User: How does this minibinder sit on its target, a HAD family hydrolase from Streptomyces?

Target: MSDLGNLSVIFDLDGTLVDSEPNYYEATRQMLAGLGVPGFTWAEHERFVGISTLETVILLRDRHGLRPSVAELLAETNRRYLELARTRTRVYPEMRKFVELLAAEGVALAVASGSSPEAIEAILAGTGLDACLRAVVSADE

Starting design: MDLEEFLKEIVKIKNFKIKEIQEKNAKGIQLAVELLEVEENFVIITFPKGIEGLSIDDELKKRAIEALFQ

Backbone model:
């Protein structure tokens, strides 16, 4: 029996296990381009890091005078993000090694995230990290 | 693995993340690996998303702990 016995580890997801920002950037860029606003840059995206997609959409709607409602823009951005999340999410290699080591040692692992259940599932299934986890919880539940 | 080995692994991932943040943001780096024992026998690992603070609030932590022990 491991000396860690009953130890459990809870991981945050975005920015901890996975680098989600390229996907958020691309989802925003695609949403804006589809509305005739090309040229959204990574540098511009960096100014939104750390705030919600809802808040980001509100600010971009105002900045560019976008006509769709906030709800429509949020839904479109989230739709694009989910596809990217499922197919293009990068796991930090050092964190994958750590998670796999702990799972092999029998440590109970969970993910706790502010992202929606759908986004979390897309990321975890797409990366295969779900195989190492006992529990997943979303603030959006 | 024993506790000392576990703590060495924690240090490795912390050093990796500090290095990555420094490479991406040469100005003002704030880093925390939050290690808590709540309800005994658990560790929470989160990294800062920029200059400020933690992404997992107390309610989400409680729910994750409850889910692990159901």
């Amino acid at each position: 029996m491991s000396d860690l016995g009953n130890l459990s580890v809870i991981f945050d997801l975005d920015g901890t296990l996975v680098d989600s920002e390229p996907n958020y950037y691309e989802a925003t860029r695609q949403m804006l381009a589809g509305l005739g606003v090309p040229g959204f840059t990574w540098a511009e995206h960096e100014r939104f890091v750390g705030i919600s997609t809802l808040e980001t959409v509100i600010l971009l709607r105002d900045r560019h005078g976008l006509r769709p409602s906030v709800a429509e823009l949020l839904a479109e951005t989230n739709r694009r993000y989910l596809e990217l999340a499922r197919t293009r999410t990068r796991v930090y290699p050092e964190m994958r090694k750590f998670v796999e080591l702990l799972a092999a040692e029998g440590v109970a692992l969970a993910v706790a995230s502010g992202s929606s259940p759908e986004a979390i599932e897309a990321i975890l299934a797409g990366t295969g990290l779900d195989a190492c986890l006992r529990a997943v919880v979303s603030a959006d539940e | 693995m024993d506790l000392e080995e576990f703590l060495k692994e924690i240090v490795k991932i912390k050093n990796f993340k500090i290095k990555e943040i420094q490479e991406k943001n040469a100005k003002g780096i704030q880093l925390a690996v939050e290690l808590l024992e709540v309800e005994e026998n658990f560790v929470i690992i989160t990294f800062p998303k920029g200059i400020e603070g933690l992404s997992i609030d107390d309610e989400l932590k409680k729910r994750a702990i409850e889910a692990l022990f159901q």

Model: The binder's third strand pairs with the target strand around Ser8 to Asp12. Its first helix lies against target Met95, Phe98 and Leu101, while its second covers target Ile10, Ala110 and Val137. All structures and binding effects here are predictions, not experimental observations.

User: What does p.Thr46Ile do in the third strand?

Model: It outperforms the starting design in silico and is kept. Threonine hydrogen-bonded to target Asp12. Isoleucine instead packs against target Val9 and Phe11 and makes backbone hydrogen bonds with Ile10 and Asp12. The strand pairing appears to slip by a residue, placing a branched, nonpolar side chain on a hydrophobic patch.

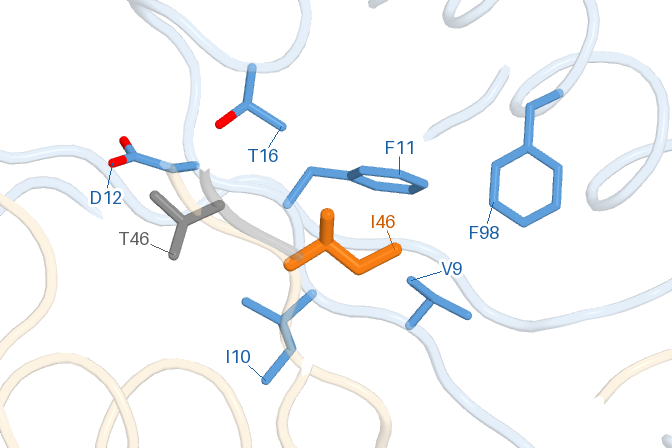
The p.Thr46Ile site near target Val9, Phe11 and Asp12, with the old side chain gray, the new orange and target residues blue. Throughout, dashed lines are the polar contacts of just the one model drawn; some don't hold up in repeat predictions, and the text doesn't count them.

User: And p.Phe42Pro, earlier in that strand?

Model: This mutation is predicted to stabilize the complex and is carried forward. Proline lacks an amide hydrogen, and phenylalanine's backbone bond to target Asn6 disappears. The bond to target Ser8 remains, and the ring packs against Asn6 and Leu7, which may compensate.

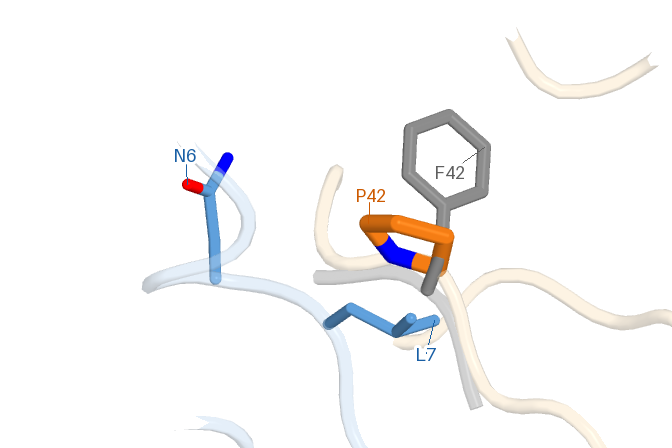
The p.Phe42Pro site beside target Asn6 and Leu7.

User: What about p.Ile21Gln, in a loop?

Model: It greatly underperforms the best design so far in silico. Isoleucine only grazed target Tyr92, and the variant has no reliable placement, so the contacts leave this unexplained.

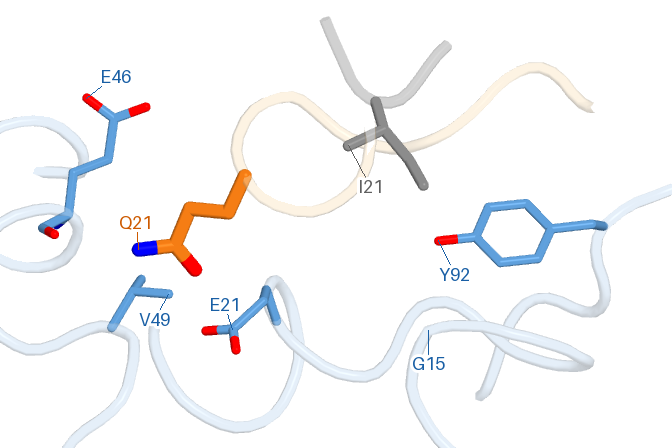
The p.Ile21Gln variant overlaid on the earlier pose, near target Gly15 and Tyr92.

User: Suppose p.Lys24Leu in the first strand comes with p.Leu54Ser in a loop?

Model: The pair is computed to be roughly neutral and is not kept. Binder residue 24 trades a salt bridge with target Asp19 for packing against Glu94, Lys97 and Phe98, while residue 54 loses its faint touch on target Asp12 and Asp14. The pose shifts and binder Ile10 and Ile13 leave target Phe98, so gains and losses may cancel.

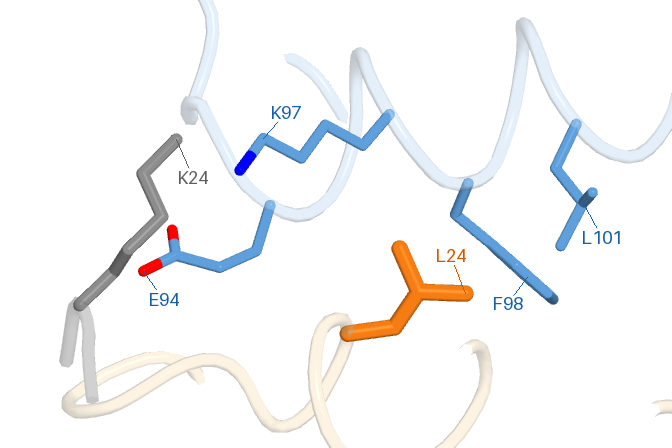
The p.Lys24Leu site near target Glu94, Lys97 and Phe98, with the old binder overlaid on the new pose.

User: How does p.Arg63Ile fare in the second helix?

Model: It is predicted to destabilize the complex. Arginine formed a salt bridge with target Glu141 and a hydrogen bond to the Ser138 backbone. Isoleucine can make neither, and its packing against target Val137 seems a poor substitute.

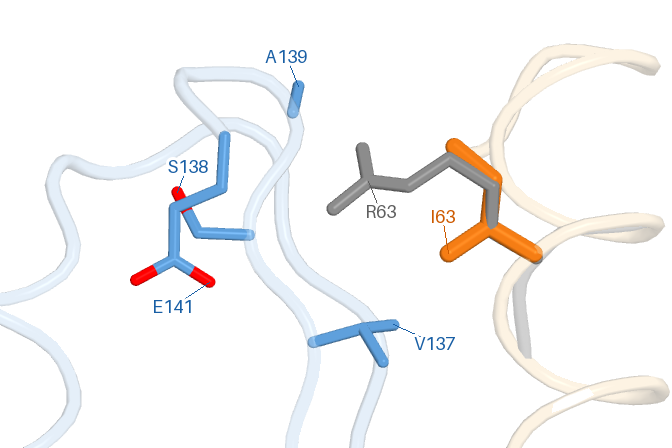
The p.Arg63Ile site with target Val137, Ser138 and Glu141.

User: And p.Leu68Phe, further along that helix?

Model: The change is computed to be strongly unfavorable. Leucine packed against target Ile10, Ala108, Ala110 and Arg134. Phenylalanine also reaches target Ser8, Val9 and Leu109, but loses a backbone hydrogen bond to Arg134. The ring may be too bulky to seat well.

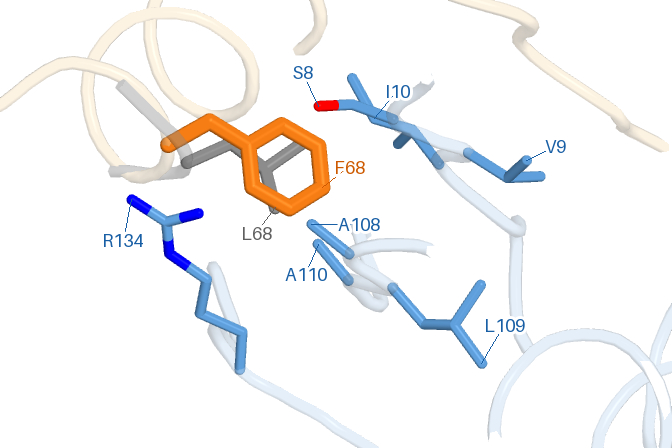
The p.Leu68Phe site among target Ile10, Ala108, Ala110 and Arg134.

User: What happens with p.Val43Phe in the third strand?

Model: It underperforms in silico. Valine rested on target Ile10, whereas phenylalanine meets Ser8, and binder Ile10 and Ile13 lose hold of target Phe98. Giving up this nonpolar packing probably outweighs the first helix's new contacts elsewhere.

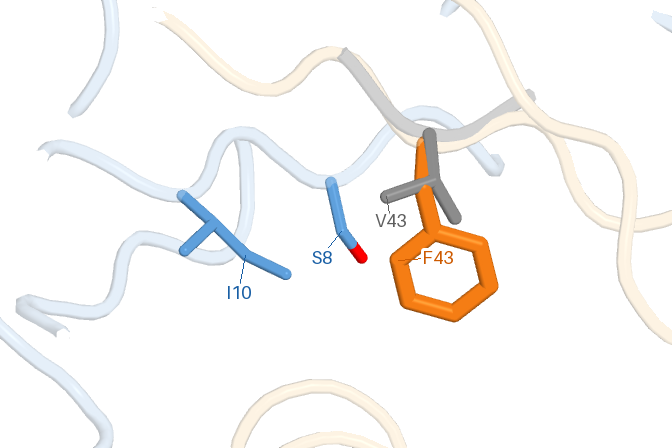
The p.Val43Phe site beside target Ser8 and Ile10.

User: What of p.Lys17Asn, just past the first helix?

Model: It is predicted to destabilize the complex considerably. Lysine hydrogen-bonded to target Tyr92 and the Gly15 backbone. Asparagine, perhaps too short to reach, makes no lasting contact.

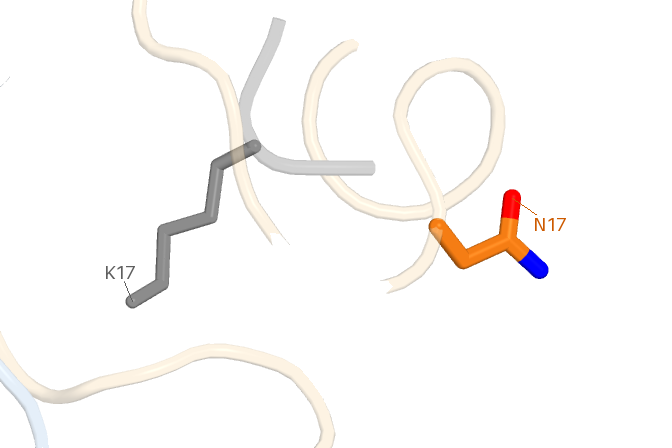
The p.Lys17Asn site, with the old binder overlaid on the new pose and no target residue close enough to draw.

User: Returning to the third strand, what about p.Val43His?

Model: Histidine is computed to be highly unfavorable. Valine's packing on target Ile10 gives way to hydrogen bonds with Asp12 and Thr16 in a shifted pose, and binder Lys17 loses target Gly15 and Tyr92. The new polar bonds apparently cannot repay that disruption.

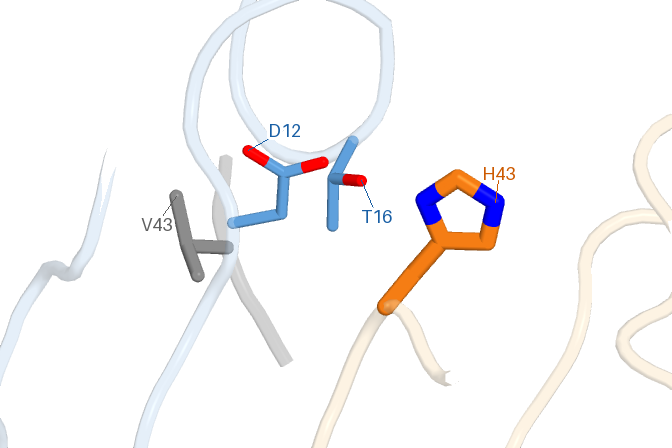
The p.Val43His site near target Asp12 and Thr16, with the old binder overlaid on the new pose.

User: How do p.Lys17Leu and p.Leu68Trp do together?

Model: They underperform badly in silico. No dependable pose emerges. Leucine cannot make lysine's side-chain hydrogen bonds, and tryptophan may crowd the patch around target Ala110, but this round cannot separate their effects.

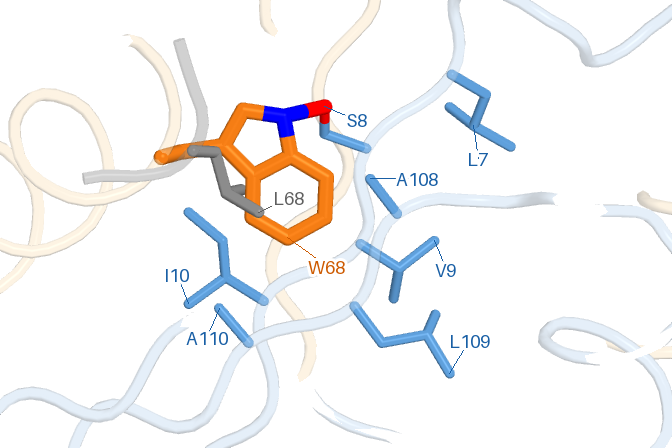
The p.Leu68Trp site near target Ile10, Ala108 and Ala110.

User: And p.Val43Ala?

Model: Alanine is predicted to destabilize the complex severely. It touches target Ser8 rather than Ile10. Larger, polar and smaller replacements all lose that Ile10 contact, suggesting that valine's size and nonpolar shape suit the spot.

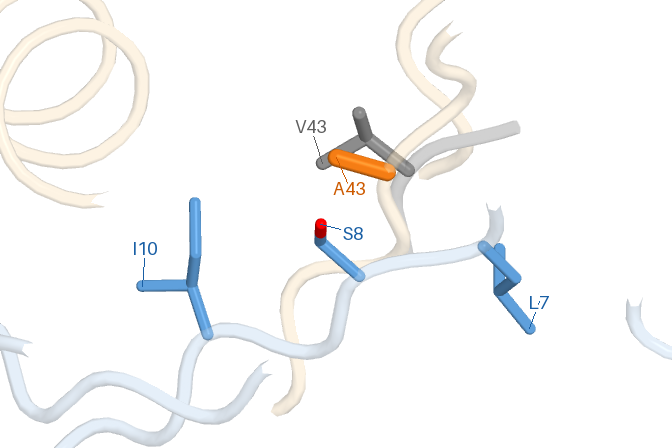
The p.Val43Ala site with target Leu7, Ser8 and Ile10.

User: What about p.Leu3Ala in the first helix with p.Ala26Leu in the first strand?

Model: Together they outperform the best design so far by a wide margin in silico, and both are kept. Neither position had a persistent contact before. Now binder Ala3 packs against target Glu94, Lys97 and Phe98, with a backbone hydrogen bond to Glu94, while binder Leu26 covers Glu94 and Met95. Binder Ile13 leaves this helix, and Lys17 loses its bond to target Gly15. Closer coverage of the target helix may explain the gain, though neither mutation can be credited alone.

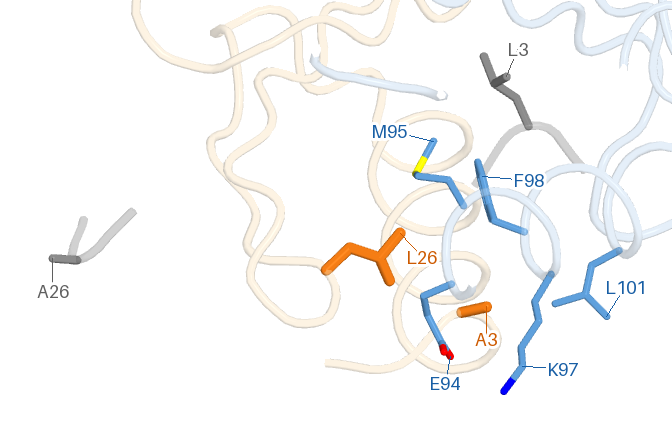
The p.Leu3Ala and p.Ala26Leu sites near target Glu94, Met95 and Phe98, with the old binder overlaid on the new pose.

User: What follows from p.Ile29Thr in the second strand plus p.Ser55Phe in a loop?

Model: In silico they perform about level with the best design so far, which stays. Threonine keeps isoleucine's contact with target Tyr92 but loses Met95. Phenylalanine replaces serine's hydrogen bond to target Asp12 with packing. These peripheral changes may be tolerated or may offset each other.

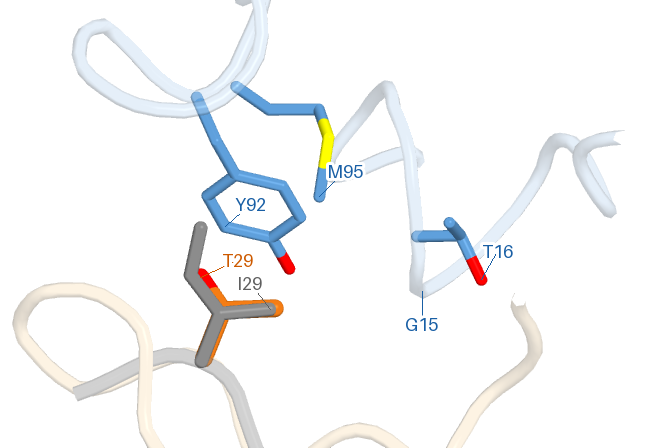
The p.Ile29Thr site near target Tyr92 and Met95.

User: And p.Ile56Val in that loop, with p.Ala64Asp in the second helix?

Model: The combination is computed to be very unfavorable. Isoleucine lay against target Asp12 and Ala112, and alanine against target Ile10, but the variant cannot be placed with confidence. Burying a charge beside Ile10 is a plausible cause, although the shorter valine could contribute.

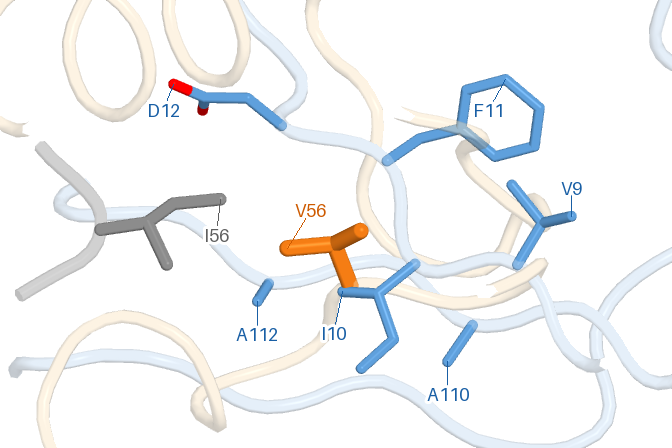
The p.Ile56Val variant overlaid on the earlier pose, near target Ile10, Asp12 and Ala112.

User: What does p.Ile46Leu do in the third strand?

Model: It is predicted to leave the complex's stability essentially unchanged, so isoleucine stays. Leucine preserves both the backbone pairing and the packing against target Val9, Phe11 and Phe98. Hydrophobic bulk seems to matter more here than branching.

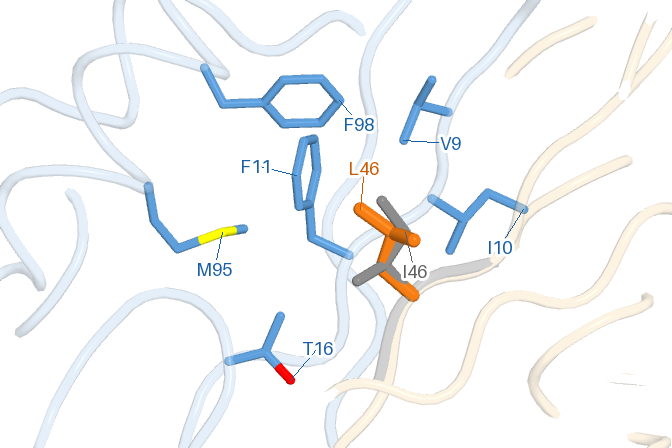
The p.Ile46Leu site against target Val9, Phe11 and Phe98.

User: How about p.Leu26Ala with p.Phe47Val in the third strand?

Model: This pair underperforms sharply in silico. Alanine gives up leucine's packing on target Glu94 and Met95, and binder Ala3 also loses its packing on Glu94. Valine rests on target Asp12, which phenylalanine only brushed. The result fits a role for binder Leu26 without isolating it.

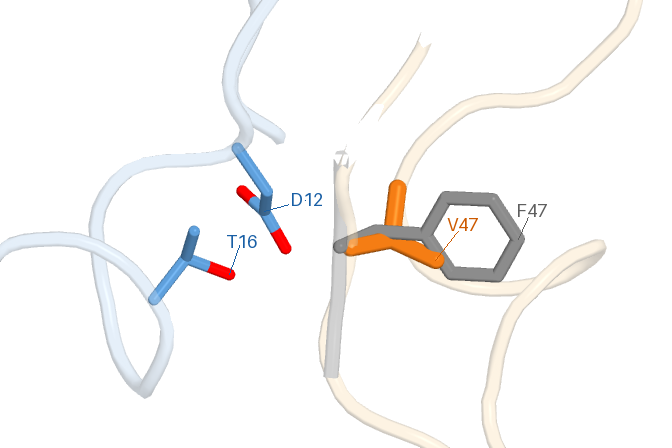
The p.Phe47Val site beside target Asp12 and Thr16.

User: Which design comes out best overall?

Model: The one carrying p.Leu3Ala, p.Ala26Leu, p.Phe42Pro and p.Thr46Ile. It far outperforms the starting design in silico, with a confidently predicted interface.

Final design: MDAEEFLKEIVKIKNFKIKEIQEKNLKGIQLAVELLEVEENPVIIIFPKGIEGLSIDDELKKRAIEALFQ

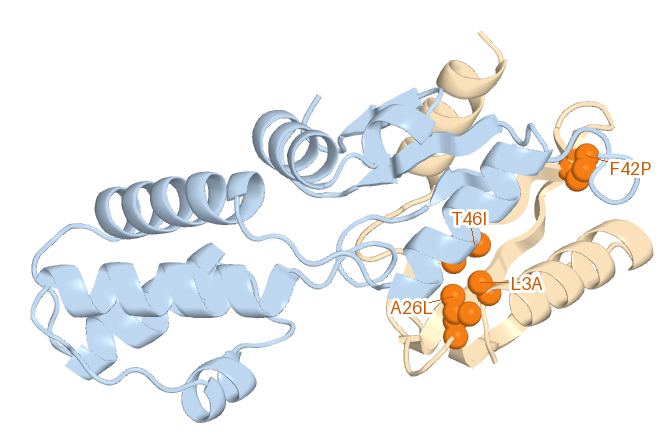
The final complex, with the target pale blue, the binder pale orange and side chains that differ from the start as orange spheres.

User: So what does this target want from a binder?

Model: The predictions favor a strand paired with target Ser8 to Asp12, with proline at binder position 42, valine at 43 against target Ile10, and isoleucine or leucine at 46 against target Val9, Phe11 and Phe98. They favor binder Ala3 and Leu26 together over the target's Glu94 to Phe98 stretch. On the other flank, they favor binder Arg63 reaching target Glu141, and Leu68 by target Ala110.

They disfavor aromatic rings at binder positions 43 and 68, alanine at 43 and, less certainly, a charge at 64. Replacing binder Lys17 or Ile21 also looks risky, though both were tested only before the first helix's contacts rearranged.